Editing an antibody Fv against a helix-turn-helix protein

A loop glutamate, ringed by side chains from both antibody chains, marked the site on the target, a helix-turn-helix type 11 domain-containing protein from Euryarchaeota. All structures and binding effects here were computed rather than measured.

Target sequence: MGWRRQFETREKRINELRVLLKQKLNSGRDYFIQELVNDTDIPRSTVERYLYEYLNEEVEIYYEGPLKKIRYKGHGN

Starting Fv, numbered sequentially along each chain: VH: QVQLVQSGAEVKKPGASVKVSCKAFGYTFTESIMHWVRQAPGQGLEWVGWIILDTGATNYAQKFQGRVTMTRDTSISTAYMELSRLRSDDTAVYYCARRYIYDVKDIIWGQGTMVTVSS VL: DIQMTQSPSSVSASVGDRVTIACRASESVRFVLNWYQQRPGKAPQLLIYAASKLGSGVPSRFSGSGSGTDFTLTINSLQPEDFATYYCQQRNRSPYTFGGGTKLEIK

Predicted structure:
Amino acid sequence: MGWRRQFETREKRINELRVLLKQKLNSGRDYFIQELVNDTDIPRSTVERYLYEYLNEEVEIYYEGPLKKIRYKGHGN
Amino acid sequence: QVQLVQSGAEVKKPGASVKVSCKAFGYTFTESIMHWVRQAPGQGLEWVGWIILDTGATNYAQKFQGRVTMTRDTSISTAYMELSRLRSDDTAVYYCARRYIYDVKDIIWGQGTMVTVSS
Amino acid sequence: DIQMTQSPSSVSASVGDRVTIACRASESVRFVLNWYQQRPGKAPQLLIYAASKLGSGVPSRFSGSGSGTDFTLTINSLQPEDFATYYCQQRNRSPYTFGGGTKLEIK
């Protein structure tokens, strides 16, 4: 139950984050980190770890004033 | 199990172009990001860029911008790197390296393709 | 670009020795740092990811540590197959630059 359940949860969480971030490409604004936390119910520290560890090729994490924001940077289509 | 097989060695003259292929076997082609890395003889590793195999989105190191084009054909599970306006300091082994999008430790390297540029 | 500096550039050691290799980044790369092993004539292979986590099938005599700018790779009790060149790579920010390499040679 341990590592297999954890691995499956991680994969689903990474995909959920990726899907939400891709959807924002059409919205005209970037996510705040807290919006991702609220929309996914994934703890903030885990969201940040996944962004840096799994999604760092696909996203830019930056500050706009005091706010930490995320931009999906894939643009092949 | 995933394996990457690259095209054979190339000998080119300065000013020419080269297109290296990297064919994936096993599975997960579209659930991957393909990186390209080169290594000049006796030298260290140098990152060239990546392509997201699902979307075709690319990101290139600035020194290659304008000379490199990375593409893929998902129907034959093959990624390509084309480098134009070759010069002698492009002589290197070019590697493709695949990262599975759900597991950062799942990295598989091709065998490398030697590209020699000589006048 | 983030510059990665490895030291030493080469080291001679004997089977059974403990070896430590350093990697320093010109700015913080957080924990997003990989180590690779490259044997002569072969492609690189992942050894350590996320600064300290072992790659698949990597023996426990390998360990990584550090965060931010200063990182180390430690090999406990060297084996004959460990004589290779080792590279660090930051993957925090494109371009994903490598260190210059450390060649580990048999003494």

That glutamate, target Glu57, formed salt bridges with heavy-chain Arg99 and light-chain Arg91 and a hydrogen bond with heavy-chain His35. Heavy-chain Ile33 and Trp50 and light-chain Tyr96 lay against it.

One would expect the heavy-chain I33Y + R99H mutant to bind far more weakly than the parent sequence, meaning the best design so far. Ile33 had touched target Glu57 and Glu58, while Arg99 had paired with Glu57 and hydrogen-bonded to the target Tyr54 backbone. The mutant could not be placed reliably. A shorter, mostly neutral histidine probably forfeited the salt bridge, though tyrosine's bulk may also have mattered.

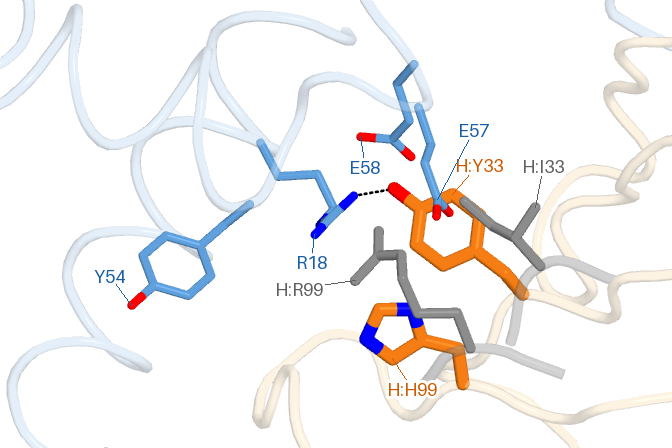
Heavy-chain I33Y + R99H near target Tyr54, Glu57 and Glu58, with old side chains gray, new ones orange and target residues blue. The close-ups each come from a single predicted structure, whose polar contacts are dashed; the text goes by what most predictions agree on, which may be fewer bonds.

I'd call light-chain S94D a predicted loser against the parent sequence. Ser94, in CDR-L3, had made no lasting target contact, and the mutant's pose was uncertain, so the contacts did not explain the loss.

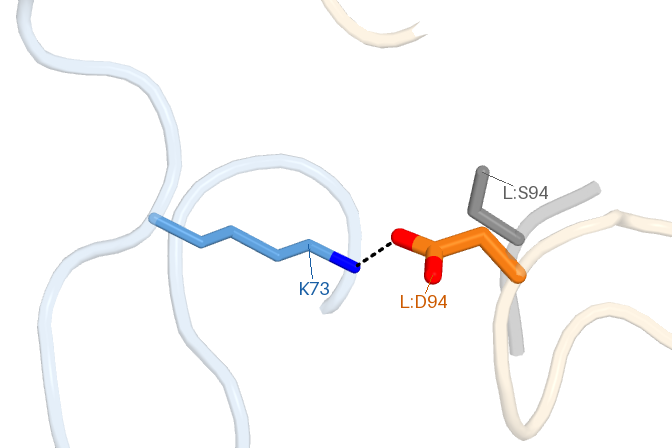
Light-chain S94D beside target Lys73.

The heavy-chain R99Y + light-chain F31N mutant, built from the parent sequence, was predicted to be much the weaker binder, with no dependable pose. It removed a positive charge from beside target Glu57 and the CDR-L1 ring that had rested on target Arg49 and Glu53. Either loss could have been responsible.

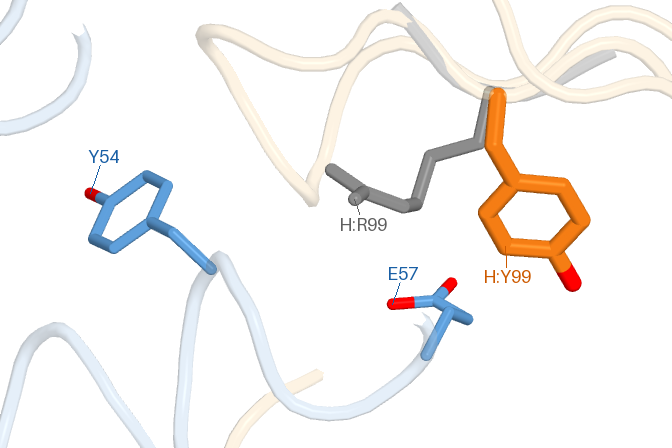
Heavy-chain R99Y, overlaid on the parent's pose, with target Tyr54 and Glu57.

Following heavy-chain Y102F + light-chain K53Q, predicted binding was worse than for the parent sequence. Tyr102, in CDR-H3, had lain along target Glu11, Ile14 and Asn15, hydrogen-bonding to Asn15, and Lys53, in CDR-L2, had paired with target Glu53. The new contacts were unresolved, but the missing hydroxyl and charge plausibly cost those polar links.

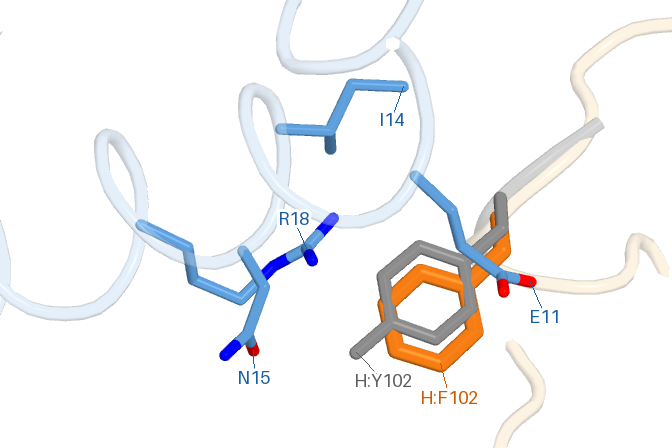
Heavy-chain Y102F, overlaid on the parent's pose, with target Glu11, Ile14 and Asn15.

One would expect heavy-chain Y102H + light-chain V32F to bind more weakly than the parent sequence. No trustworthy pose emerged. Histidine may have covered the target helix around Ile14 less well, or phenylalanine may have been too large where Val32, in CDR-L1, had met target Tyr52.

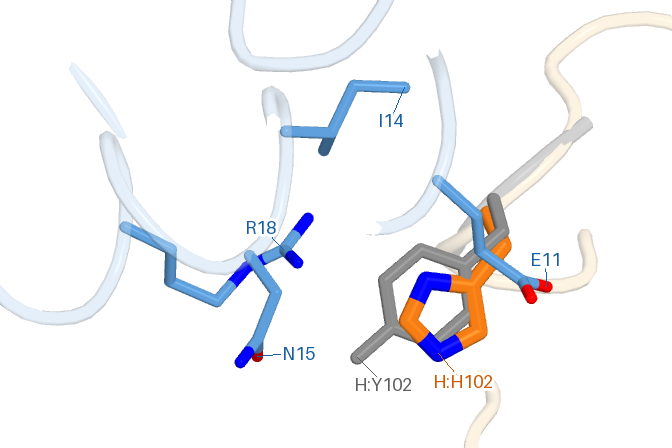
Heavy-chain Y102H, overlaid on the parent's pose, with target Glu11, Ile14 and Asn15.

I'd call heavy-chain Y100H + light-chain N92H a loser to the parent sequence by a wide predicted margin. Tyr100 had only grazed target Glu11, and Asn92, in CDR-L3, had brushed target Tyr52 and Asn56. With the mutant's placement unsettled, such faint contacts left the large drop unexplained.

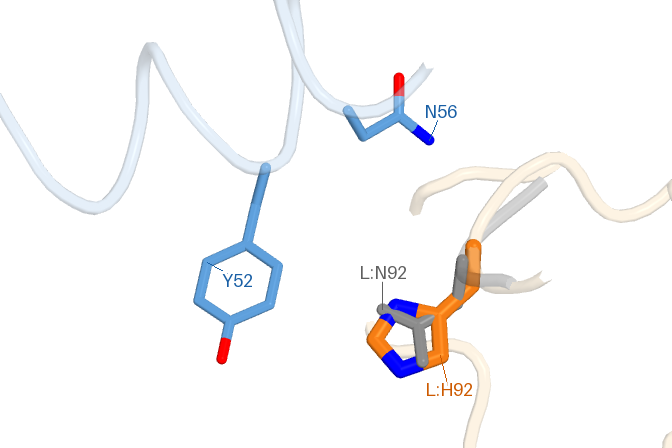
Light-chain N92H near target Tyr52 and Asn56.

Built from the parent sequence, heavy-chain I101W + Y102N was computed to be the far weaker binder and had no clear pose. Ile101 had leaned on target Arg18. Tryptophan may have crowded that spot, while asparagine offered the target helix much less surface than tyrosine had.

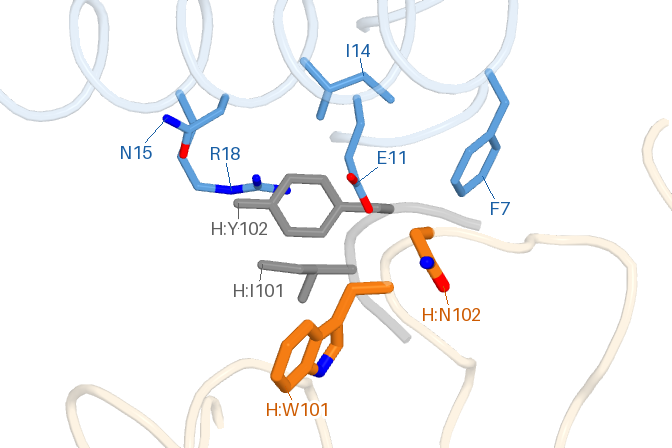
Heavy-chain I101W + Y102N, overlaid on the parent's pose, with target Ile14, Asn15 and Arg18.

Following heavy-chain A57R + light-chain V32L, the target was predicted to be bound far better than by the parent sequence. Ala57, in CDR-H2, had scarcely reached target Gly74 to Gly76. Arginine lay against target Tyr72 and His75 and hydrogen-bonded to the backbone of Lys73 and Gly74, a natural role for a long hydrogen-bond donor. Leu32 kept valine's contact with target Tyr52. Elsewhere, heavy-chain Asp54 gained a salt bridge to target Arg18, and light-chain Asn92 and Tyr96 gained hydrogen bonds to target Asn56, while heavy-chain Ile33 left target Glu58. Arginine seemed the likelier contributor, but neither edit was tested alone. Both were carried forward.

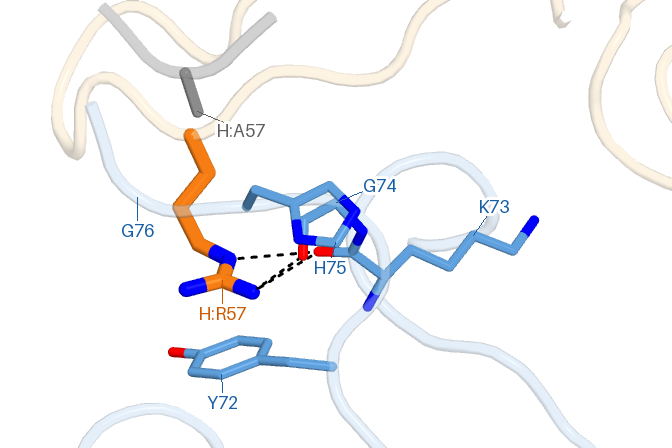
Heavy-chain A57R with target Tyr72 through Gly76.

One would expect heavy-chain I101L + V104L to bind more tightly than the new parent sequence. Leu101 only skimmed target Ile14, Arg18 and Tyr54, where isoleucine had pressed on Arg18, and Leu104 retained valine's contacts with target Glu53 and Tyr54. The benefit may have come from CDR-H3 resettling, since heavy-chain Tyr100 now met target Phe7 and heavy-chain Arg99 gained packing against target Glu57. Against that, light-chain Arg30 lost its hydrogen bond to target Tyr52, and heavy-chain Glu31 approached the like-charged target Glu11. Both edits were kept.

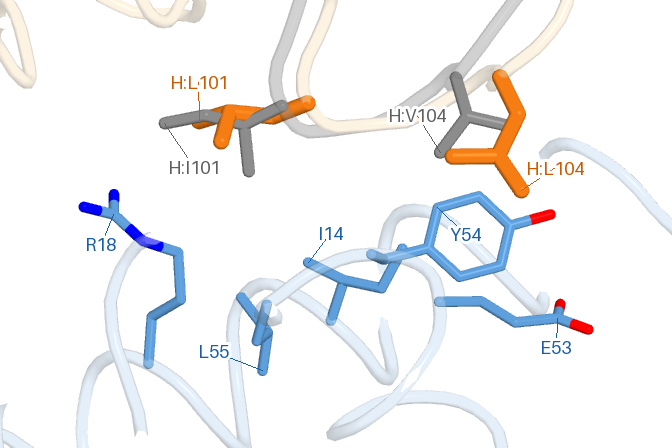
Heavy-chain I101L + V104L with target Ile14, Arg18, Glu53 and Tyr54.

I'd call light-chain S94D, made on this parent sequence, a predicted winner. Where serine had lacked a stable partner, aspartate formed a salt bridge with target Lys73, and heavy-chain Asn59 settled against target Gly74. The same edit had hurt earlier, so perhaps heavy-chain Arg57 now held the target loop with its lysine within reach. The edit was retained.

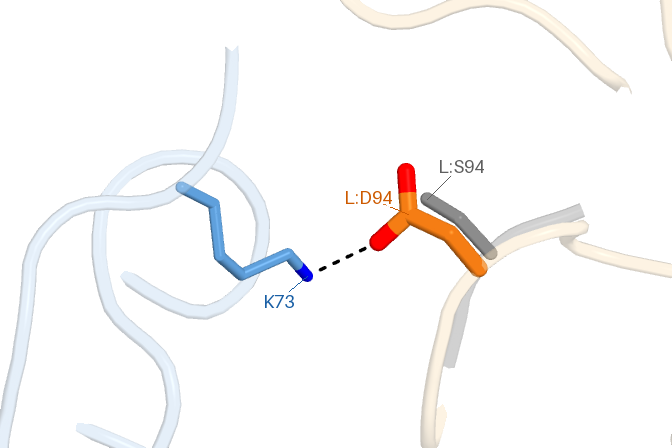
Light-chain S94D beside target Lys73.

The heavy-chain L104Y + light-chain L32R mutant, built from the updated parent sequence, was by far the weaker binder in the prediction. Both leucines had touched target Glu53, with Leu104 also against target Tyr54 and Leu32 against target Tyr52. No reliable pose resulted. Compact nonpolar side chains may have fitted this helix better, despite its negative charge.

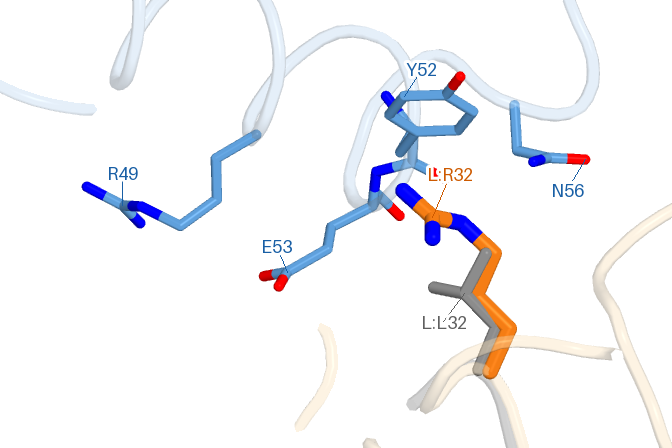
Light-chain L32R, overlaid on the parent's pose, with target Arg49, Tyr52 and Glu53.

Following heavy-chain K105L, modelled binding was far worse than for the parent sequence. Lys105 had held no persistent target contact, and the mutant's position was uncertain, so the contacts offered no explanation. The lysine may have supported the shape of CDR-H3.

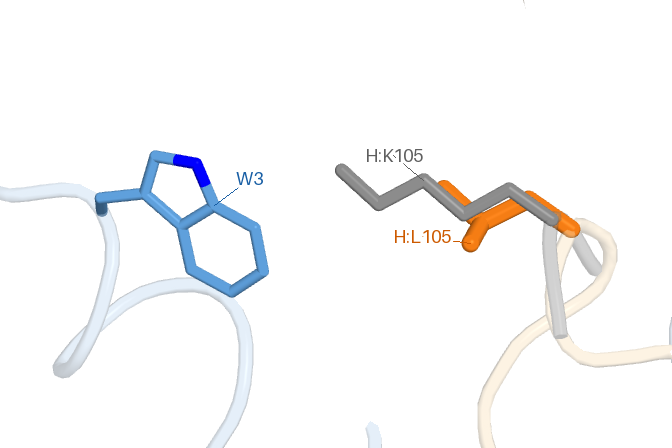
Heavy-chain K105L, overlaid on the parent's pose, with target Trp3.

One would expect heavy-chain T58I + light-chain Y96F to bind about as tightly as the parent sequence. Ile58 preserved threonine's backbone hydrogen bond with target His75 and added packing there. Phe96 stayed against target Glu57 but, lacking the hydroxyl, lost the hydrogen bonds to target Asn56 and Lys73. Light-chain Arg91 also lost its bond to Asn56, while heavy-chain Arg99 gained packing against target Tyr54. Gains and losses may have cancelled, and neither edit was kept.

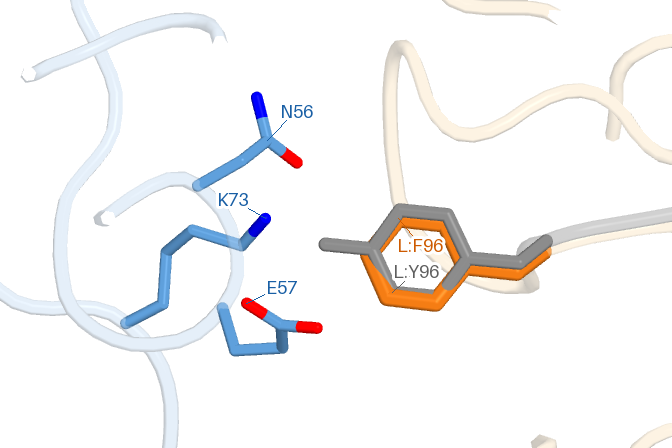
Light-chain Y96F with target Asn56, Glu57 and Lys73.

I'd call heavy-chain N59L neutral for predicted binding relative to the parent sequence. Leucine extended this CDR-H2 contact from target Gly74 to Lys73 as well, but light-chain Leu32 slipped off target Tyr52. The extra nonpolar surface apparently brought no net benefit, and Asn59 stayed.

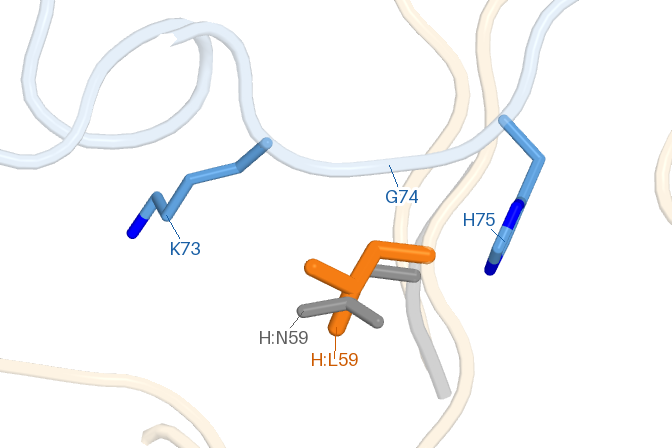
Heavy-chain N59L with target Lys73, Gly74 and His75.

Built from the parent sequence, heavy-chain D54S + R57K was predicted to be a much weaker binder. Serine gave up aspartate's salt bridge to target Arg18. Lysine still bonded to the target Lys73 backbone and touched Gly74, but lost the Gly74 hydrogen bond and the His75 contact, probably because its amine could not span what arginine's flat guanidinium had. Heavy-chain Trp50 also parted from target Lys73. The edits' separate costs were unknown.

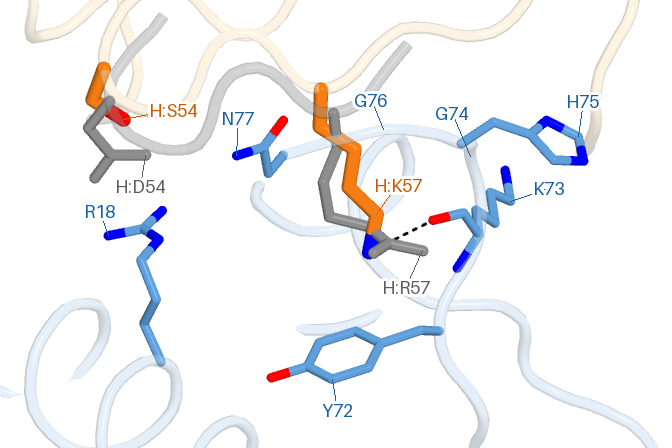
Heavy-chain D54S + R57K with target Arg18, Lys73, Gly74 and His75.

Following light-chain L32Y, the target was expected to be bound worse than by the parent sequence. Tyrosine touched target Tyr52 and Glu53 as leucine had, but light-chain Arg91 lost its backbone hydrogen bond to target Asn56. The larger ring may have nudged the neighbouring loop, and leucine stayed.

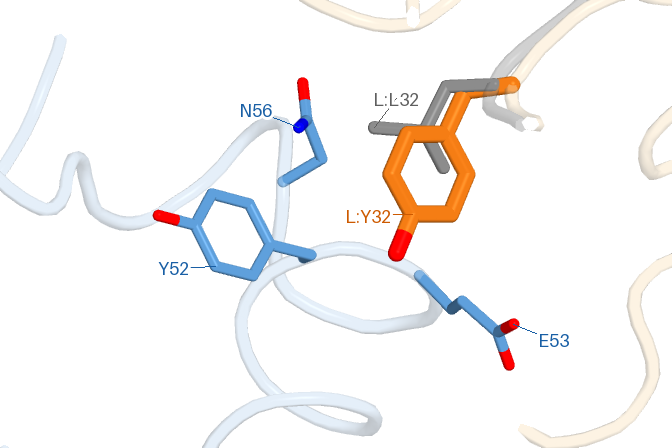
Light-chain L32Y with target Tyr52, Glu53 and Asn56.

The best design overall carried heavy-chain A57R + I101L + V104L and light-chain V32L + S94D. Its interface was modelled confidently, and its predicted binding was far better than the starting design's.

Final sequence: VH: QVQLVQSGAEVKKPGASVKVSCKAFGYTFTESIMHWVRQAPGQGLEWVGWIILDTGRTNYAQKFQGRVTMTRDTSISTAYMELSRLRSDDTAVYYCARRYLYDLKDIIWGQGTMVTVSS VL: DIQMTQSPSSVSASVGDRVTIACRASESVRFLLNWYQQRPGKAPQLLIYAASKLGSGVPSRFSGSGSGTDFTLTINSLQPEDFATYYCQQRNRDPYTFGGGTKLEIK

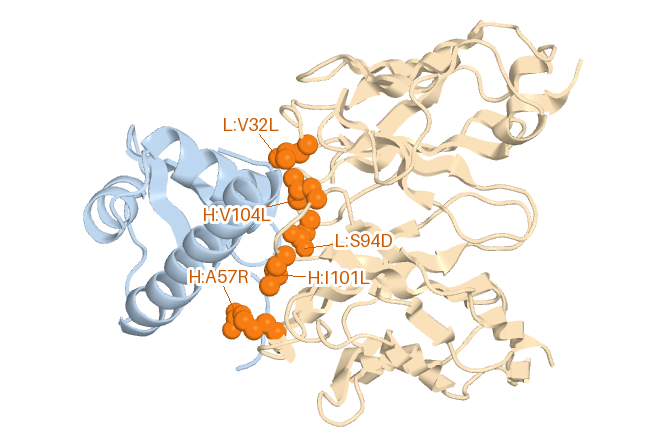
The final complex, with the target pale blue, the binder pale orange and side chains that differ from the start as orange spheres.

The predictions favored surrounding target Glu57 with positive charge and hydrogen-bond donors, from heavy-chain Arg99 and His35 and light-chain Arg91. Along the target helix from Glu11 to Arg18, they favored tyrosine at heavy-chain 102 and aspartate at heavy-chain 54. The target loop from Lys73 to His75 suited arginine at heavy-chain 57 and, only in the later background, aspartate at light-chain 94. Leucines at heavy-chain 104 and light-chain 32 suited target Tyr52 to Tyr54. The predictions disfavored aromatics or arginine at light-chain 32 and every tested replacement of heavy-chain Arg99, Tyr102 or Lys105, although most of these preferences rested on paired edits.